Mutating a minibinder against a heme NO binding domain

The target is a heme NO binding domain-containing protein from Gammaproteobacteria.

Target sequence: MIGIIQKVLMDLLVSTGGESLKQSVLQHAGLPPDMHFRIDQNYSDIDCLKLIDAAVVETGLSANEVYALYATAFINQVRDLFPRFFEISKTSEEFLMRQATVHAVMASGLQHSEDRKQVTDKFSATQLSPRLVRIDYRSPNLLCGLFKALVHEVSSIYNETVSISCTRCVKEGQSECSFNLQWPQSKSDQHQHVKIKVINPDD

Starting binder sequence: QSFIERLLEIFEDFEPPEEELKKAKDFLKKEFGFDFDDDDFDDELIKALAILIFGGSFFGFDDGDDFQAFVKELKKYLNQ

In silico complex, binder last:
């Protein structure tokens, strides 16, 4: 795992319960209590998963509560640095589709490099109809709960509520997750006589 | 055309003000540990790094070998 995940988790632990909480979580995970994570370095996947489990134990929160707090902390750090990263999109749907394009470019981007590496496309999005998007999320660490928390937090930034339904879930022993993301229409649209909520997917 | 150039095209409307770029530059130097002079950190580089780090990490991208390969390509782009 890249160290940004562990870095944001450590910053969250300090903001939640001070350096003592961070040190307790590091010790519980079998890591040095003064360990520092760099955002540009690779760290053990096993150690990252142990840190998440240690945060659950030491905080007394559920795994989903830890993911929600992490998502808020991550999004707030990005907004403090690059508020326009979000502002170029009008909706969370538009933001998510743009991110899928980023990952598609990244997935093909090393094909002609010195390493001749083809990266697995870990995140893809398909527009099924207006306000309905299918996500395919492929992670060897199966962090689908964190992905859902990030989607909810992004939708909140745009003052939107997203309905997330799993069509292919980790609990079924699968190596990837598939989700349908549905945004409801605005309140003004709710008062309109049942004009069309479904748009032809051909375009 | 490099993948960096394709990445920047996705965000052609991404024009952060100078204050945000300065904050981002300071953050990237502190947390990323680049060995470049301040004059090597132009606005296009800061945008590419933002997209790579936060776009790549935003939705749980956990392959550190892939990330290091992207950083290597970014450094090659900067030396052109």

All structures and outcomes here are computed predictions, plausible but untested by experiment.

1. The first design makes two mutations in the starting binder, F11K and K23R. Loop residue Phe11 rests against the target's Phe85, Ile88, Arg98 and Val102, while Lys23 in helix 2 hydrogen-bonds to the backbone of target Asp80. The pair is predicted to be severely damaging and is discarded. The model cannot place the binder reliably, so there are no new contacts to read. Putting a charge into a largely nonpolar patch makes F11K the likelier cause, although K23R cannot be excluded.

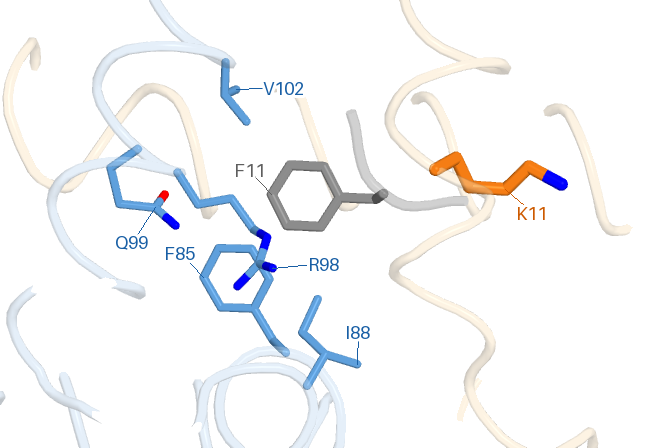
F11K beside target Phe85, Ile88, Arg98 and Val102, with the old side chain gray, the new one orange and target residues blue. The close-ups each come from a single predicted structure, whose polar contacts are dashed; some don't hold up in repeat predictions, and the text doesn't count them.

2. K76E reverses a charge in helix 4, where Lys76 only grazes target Glu114. The design scores level with the starting binder, which is retained. Glu76 makes no consistent contact with the target, suggesting that this position is too peripheral for its charge to matter.

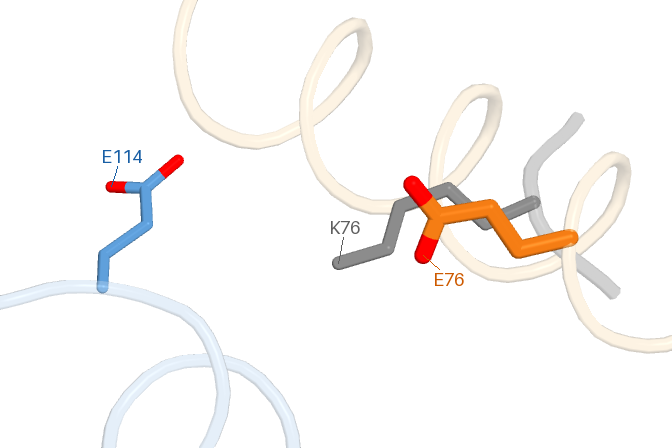
K76E with target Glu114.

3. Next come I10P and F70L. Loop residue Ile10 touches the target's Arg98, Thr101, Val102 and Val105, and its backbone hydrogen-bonds to Arg98. Phe70 in helix 4 lies against target Met106, Leu110 and Val119. Together the mutations are predicted to be advantageous, and both are carried forward. Pro10 keeps the hydrogen bond and the Thr101 contact, while Leu70 trades Val119 for target Gly109. Proline may repay its lost contacts by stiffening the loop, but either mutation could account for the gain.

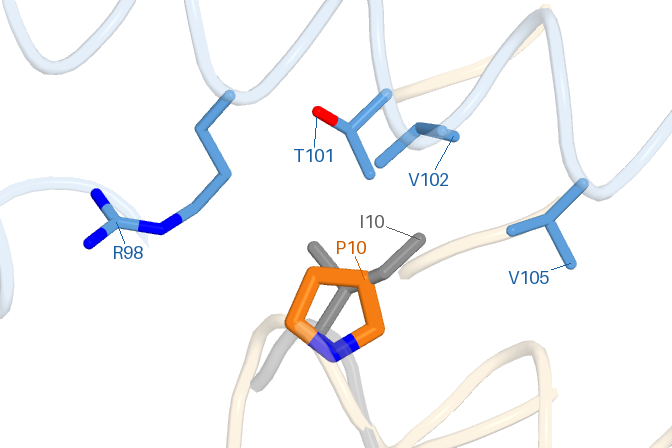
I10P with target Arg98, Thr101, Val102 and Val105.

4. In the same loop, E12P replaces a glutamate that has no lasting contact with the target. This design scores above the best design so far and takes its place. Pro12 merely brushes target Arg98, and binder Glu20 gains a hydrogen bond to the backbone of target Arg84. Since proline restricts backbone rotation, the benefit probably comes from holding the loop in a suitable shape.

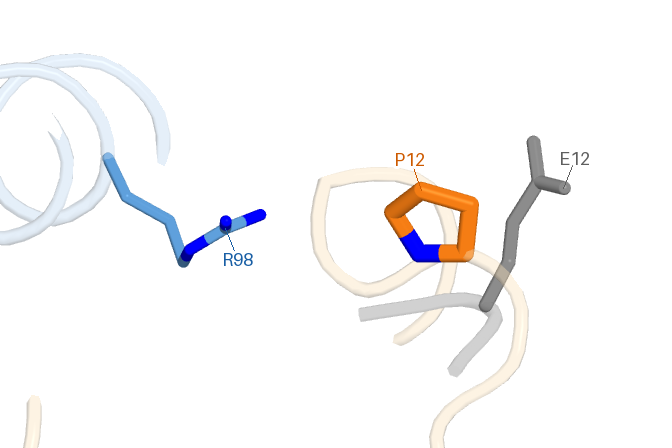
E12P with target Arg98.

5. P10E is combined with D66K. Pro10 contacts target Arg98 and Thr101, and Asp66 in helix 4 touches target Leu110. The combination is predicted to be damaging and is dropped. Glu10 retains the proline's contacts, while Lys66 adds a salt bridge to target Asp115 and a hydrogen bond to target Gln118. Elsewhere, binder Phe14 and Glu20 lose contacts with target Ile88 and Arg84, respectively. The lysine looks well matched, so a loosened loop is the more plausible explanation.

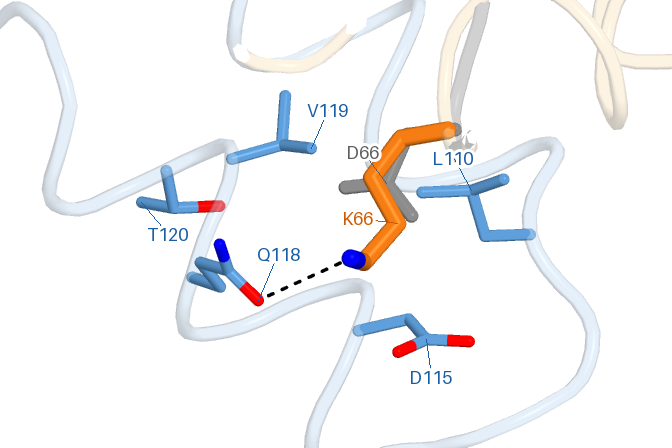
D66K with target Leu110, Asp115, Gln118 and Val119.

6. D66K is now paired with F58M. Asp66 again starts against target Leu110, and Phe58 in helix 3 occupies a pocket lined by the target's Phe74, Ile75, Phe86, Phe95 and Val154. The result scores above the best design so far, and both mutations are kept. Met58 stays in the pocket, exchanging Val154 for target Leu150, and Lys66 again pairs with target Asp115 and Gln118. A flexible nonpolar chain may fit the pocket more easily, and lysine complements an acidic neighbor, but their contributions are not separated.

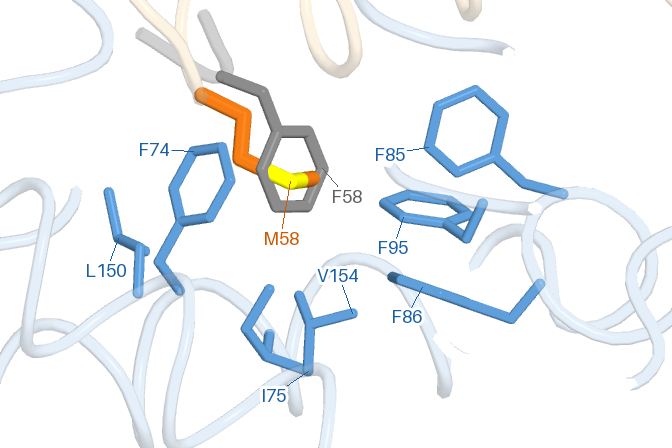
F58M among target Phe74, Ile75, Phe86, Phe95, Leu150 and Val154.

7. R6L and L28F alter helices 1 and 2. Arg6 hydrogen-bonds to target Ser108, and Leu28 skims target Ile39. The mutations are predicted to be tolerated, with no real gain, and are not adopted. Leu6 makes only glancing contact with target Val105 and Ser108, and Phe28 has no steady partner on the target. The arginine's hydrogen bond therefore seems dispensable.

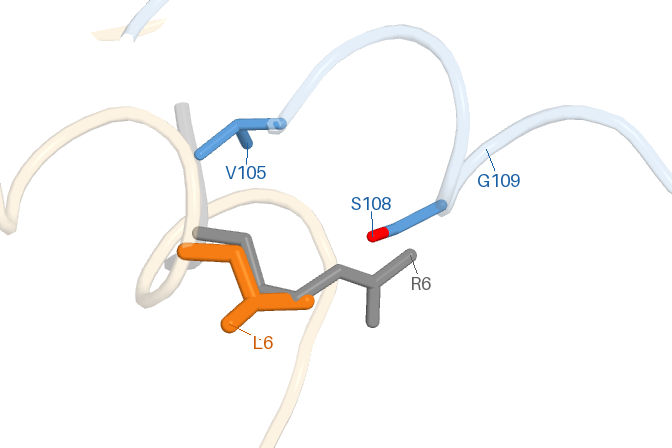
R6L with target Val105, Ser108 and Gly109.

8. This design carries F11Y and E73K. Phe11 sits among target Phe85, Ile88, Arg98 and Val102, while Glu73 in helix 4 just reaches target Gly109. It scores about the same as the best design so far, which stands. Tyr11 preserves the ring's contacts and hydrogen-bonds to target Gln99, and Lys73 hydrogen-bonds to the Gly109 backbone. The new bonds may do little more than replace bonds to water.

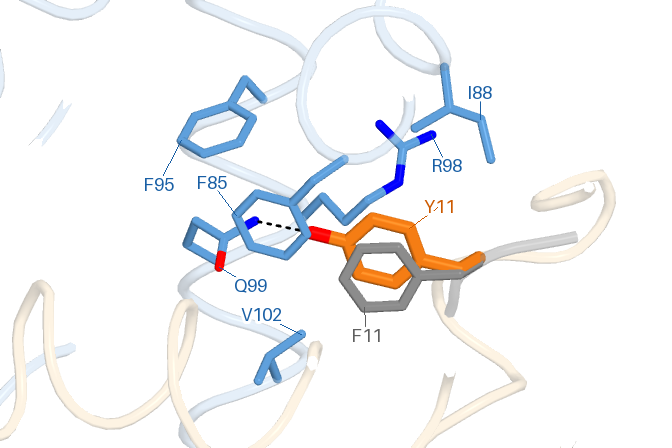
F11Y with target Phe85, Ile88, Arg98, Gln99 and Val102.

9. P10E is made alone, replacing the proline that contacts target Arg98 and Thr101. The design scores far below the best design so far, so Pro10 stays. Glu10 keeps the same contacts and forms no salt bridge with Arg98, while more distant binder hydrogen bonds to target Asp40 and Asn42 disappear. The local contacts do not explain so large a loss, which may reflect a more flexible loop or a charge beside nonpolar surface.

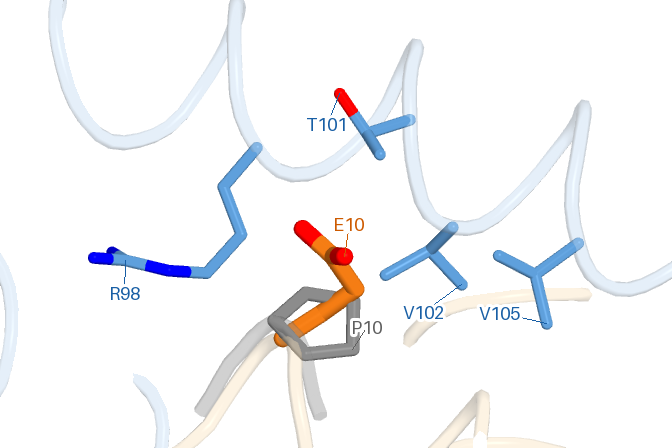
P10E with target Arg98, Thr101, Val102 and Val105.

10. G55L and G64A add side chains to helices 3 and 4. Gly55 has only slight contact with target Phe85 and Gln99, as does Gly64 with target Met1, Ile2 and Asn42. The pair is predicted to be advantageous, and this becomes the best design so far. Leu55 settles against Phe85 and its backbone hydrogen-bonds to Gln99, while Ala64 fits against Ile2 and Asn42. Either mutation could help by filling a gap or by steadying a helix, since both new residues favor helices more than glycine does.

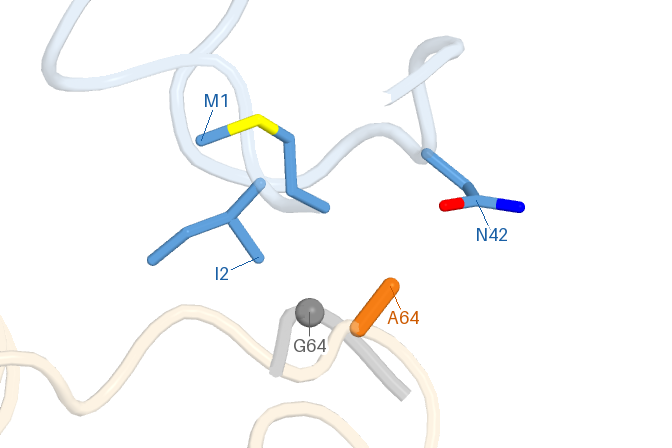
G64A with target Met1, Ile2 and Asn42.

11. F11Y returns alongside F14V. Phe11 contacts target Phe85, Ile88, Arg98 and Val102, and its loop neighbor Phe14 spans target Phe82, Arg84 and Phe85. Scoring below the best design so far, this design is set aside. Tyr11 behaves as before, but Val14 only brushes Arg84. Because tyrosine was tolerated in design 8, the loss of the large ring at position 14 is the likelier cause.

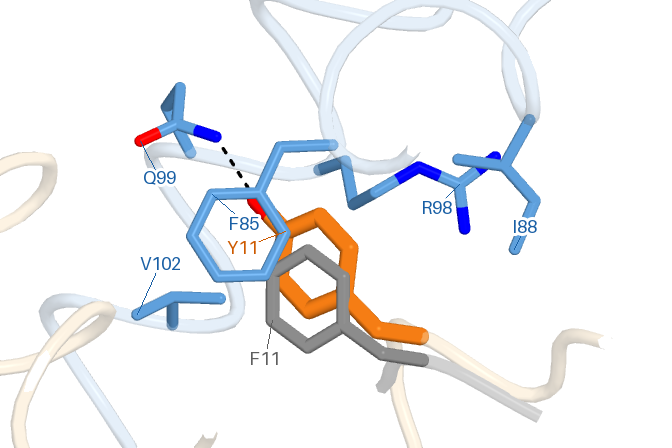
F11Y with target Phe85, Ile88, Arg98, Gln99 and Val102.

12. P10E and F14V are tried together, replacing Pro10 at target Arg98 and Thr101, and Phe14 at target Phe82, Arg84 and Phe85. They are predicted to be damaging, and neither is kept. Glu10 holds the usual contacts. Val14 now reaches target Arg84, Phe85 and Ile88 but misses Phe82, which binder Glu20 and Leu21 also lose. Valine seems too short to cover this aromatic patch, though P10E alone could explain the decline.

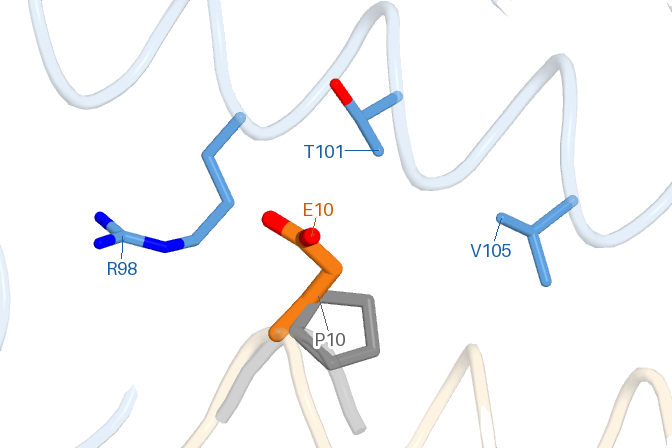
P10E with target Arg98, Thr101 and Val105.

13. A69E and L70V change adjacent residues in helix 4. Ala69 lightly contacts target Leu110, and Leu70 lies against target Met106, Gly109 and Leu110. The design scores below the best design so far and is not carried forward. Glu69 leans on Leu110 and hydrogen-bonds to the backbone of target Gln111, but it also approaches the negative charge of target Asp115. Val70 falls short of Met106. Repulsion, lost packing or both may be responsible.

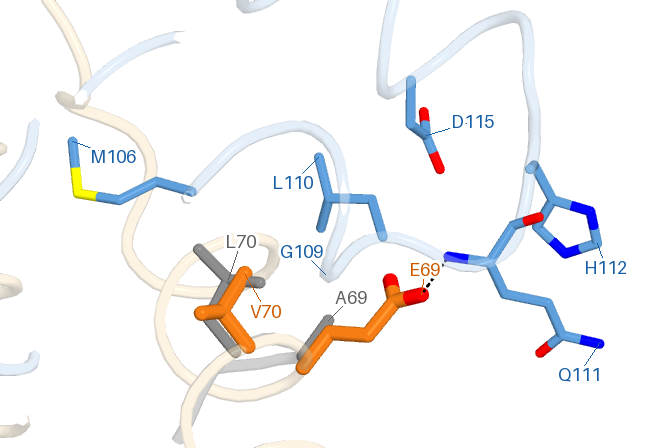
L70V and A69E with target Met106, Gly109, Leu110, Gln111 and Asp115.

14. Here L70V accompanies F3Y. Leu70 contacts target Met106, Gly109 and Leu110, and Phe3 in helix 1 covers target Val105, Met106 and Gly109. The pair is predicted to be tolerated, leaving the best design so far in place. Tyr3 gives up Val105 but hydrogen-bonds to the Met106 backbone, and Val70 again loses Met106. Unless the tyrosine compensates, valine costs little, which points to A69E as the problem in design 13.

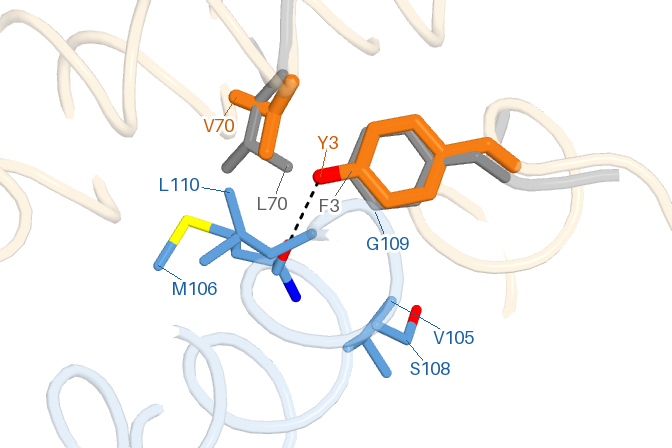
F3Y and L70V with target Val105, Met106, Gly109 and Leu110.

15. I51L and G56S both fall in helix 3. Ile51 rests against target Phe85, and the Gly56 backbone hydrogen-bonds to target His103. The prediction is that the pair is strongly damaging, and it is discarded. Leu51 still meets Phe85, but Ser56 loses the hydrogen bond and only grazes target Ile2. That bond also vanished in design 14 without evident cost, so it is an incomplete explanation. Serine may crowd a tight spot, or leucine may shift the helix.

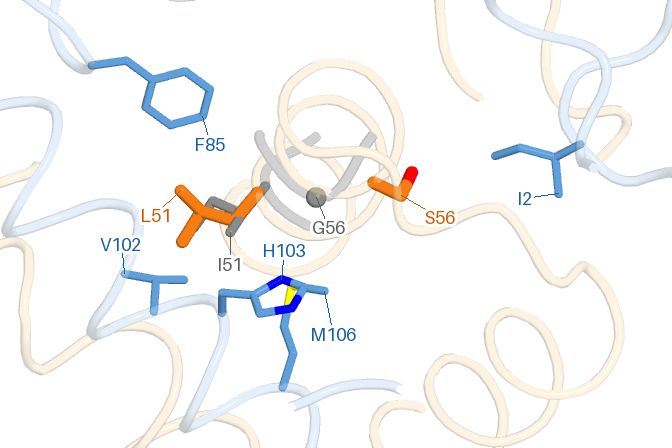
I51L and G56S with target Ile2, Phe85, Val102, His103 and Met106.

The best design overall is design 10, which carries I10P, E12P, G55L, F58M, G64A, D66K and F70L. It scores far above the starting binder, and its interface is predicted with confidence.

Final binder sequence: QSFIERLLEPFPDFEPPEEELKKAKDFLKKEFGFDFDDDDFDDELIKALAILIFLGSMFGFDDADKFQALVKELKKYLNQ

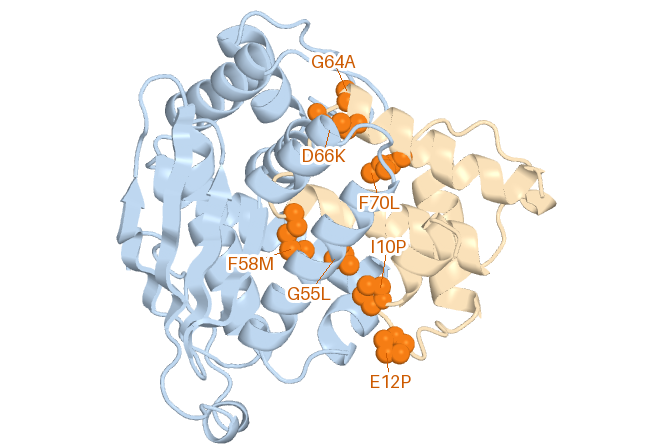
The final complex, with the target pale blue, the binder pale orange and side chains that differ from the start as orange spheres.

For this target, the predictions favor a broad nonpolar interface. Binder Phe54, Met58 and Phe59 supply large hydrophobic side chains to a region that includes target Ile4, Phe74, Val78, Phe95, Phe123 and Phe147, although only position 58 was varied. Aromatic rings at binder positions 11 and 14 cover the patch formed by target Phe82, Phe85, Ile88 and Val102, and prolines are favored at 10 and 12 in the same loop. Leucine at 55 and alanine at 64 are favored as a pair. Binder position 3 accepts either phenylalanine or tyrosine, and position 70 suits a nonpolar residue such as leucine against target Leu110. Near target Asp115, the best design places a lysine at 66.

The clearest change to avoid is glutamate at binder position 10. On the evidence of paired mutations, the predictions also discourage lysine at 11, a small side chain at 14, an acid at 69, and changing Ile51 and Gly56 together. Mutations at binder positions 6, 28, 73 and 76 make little predicted difference.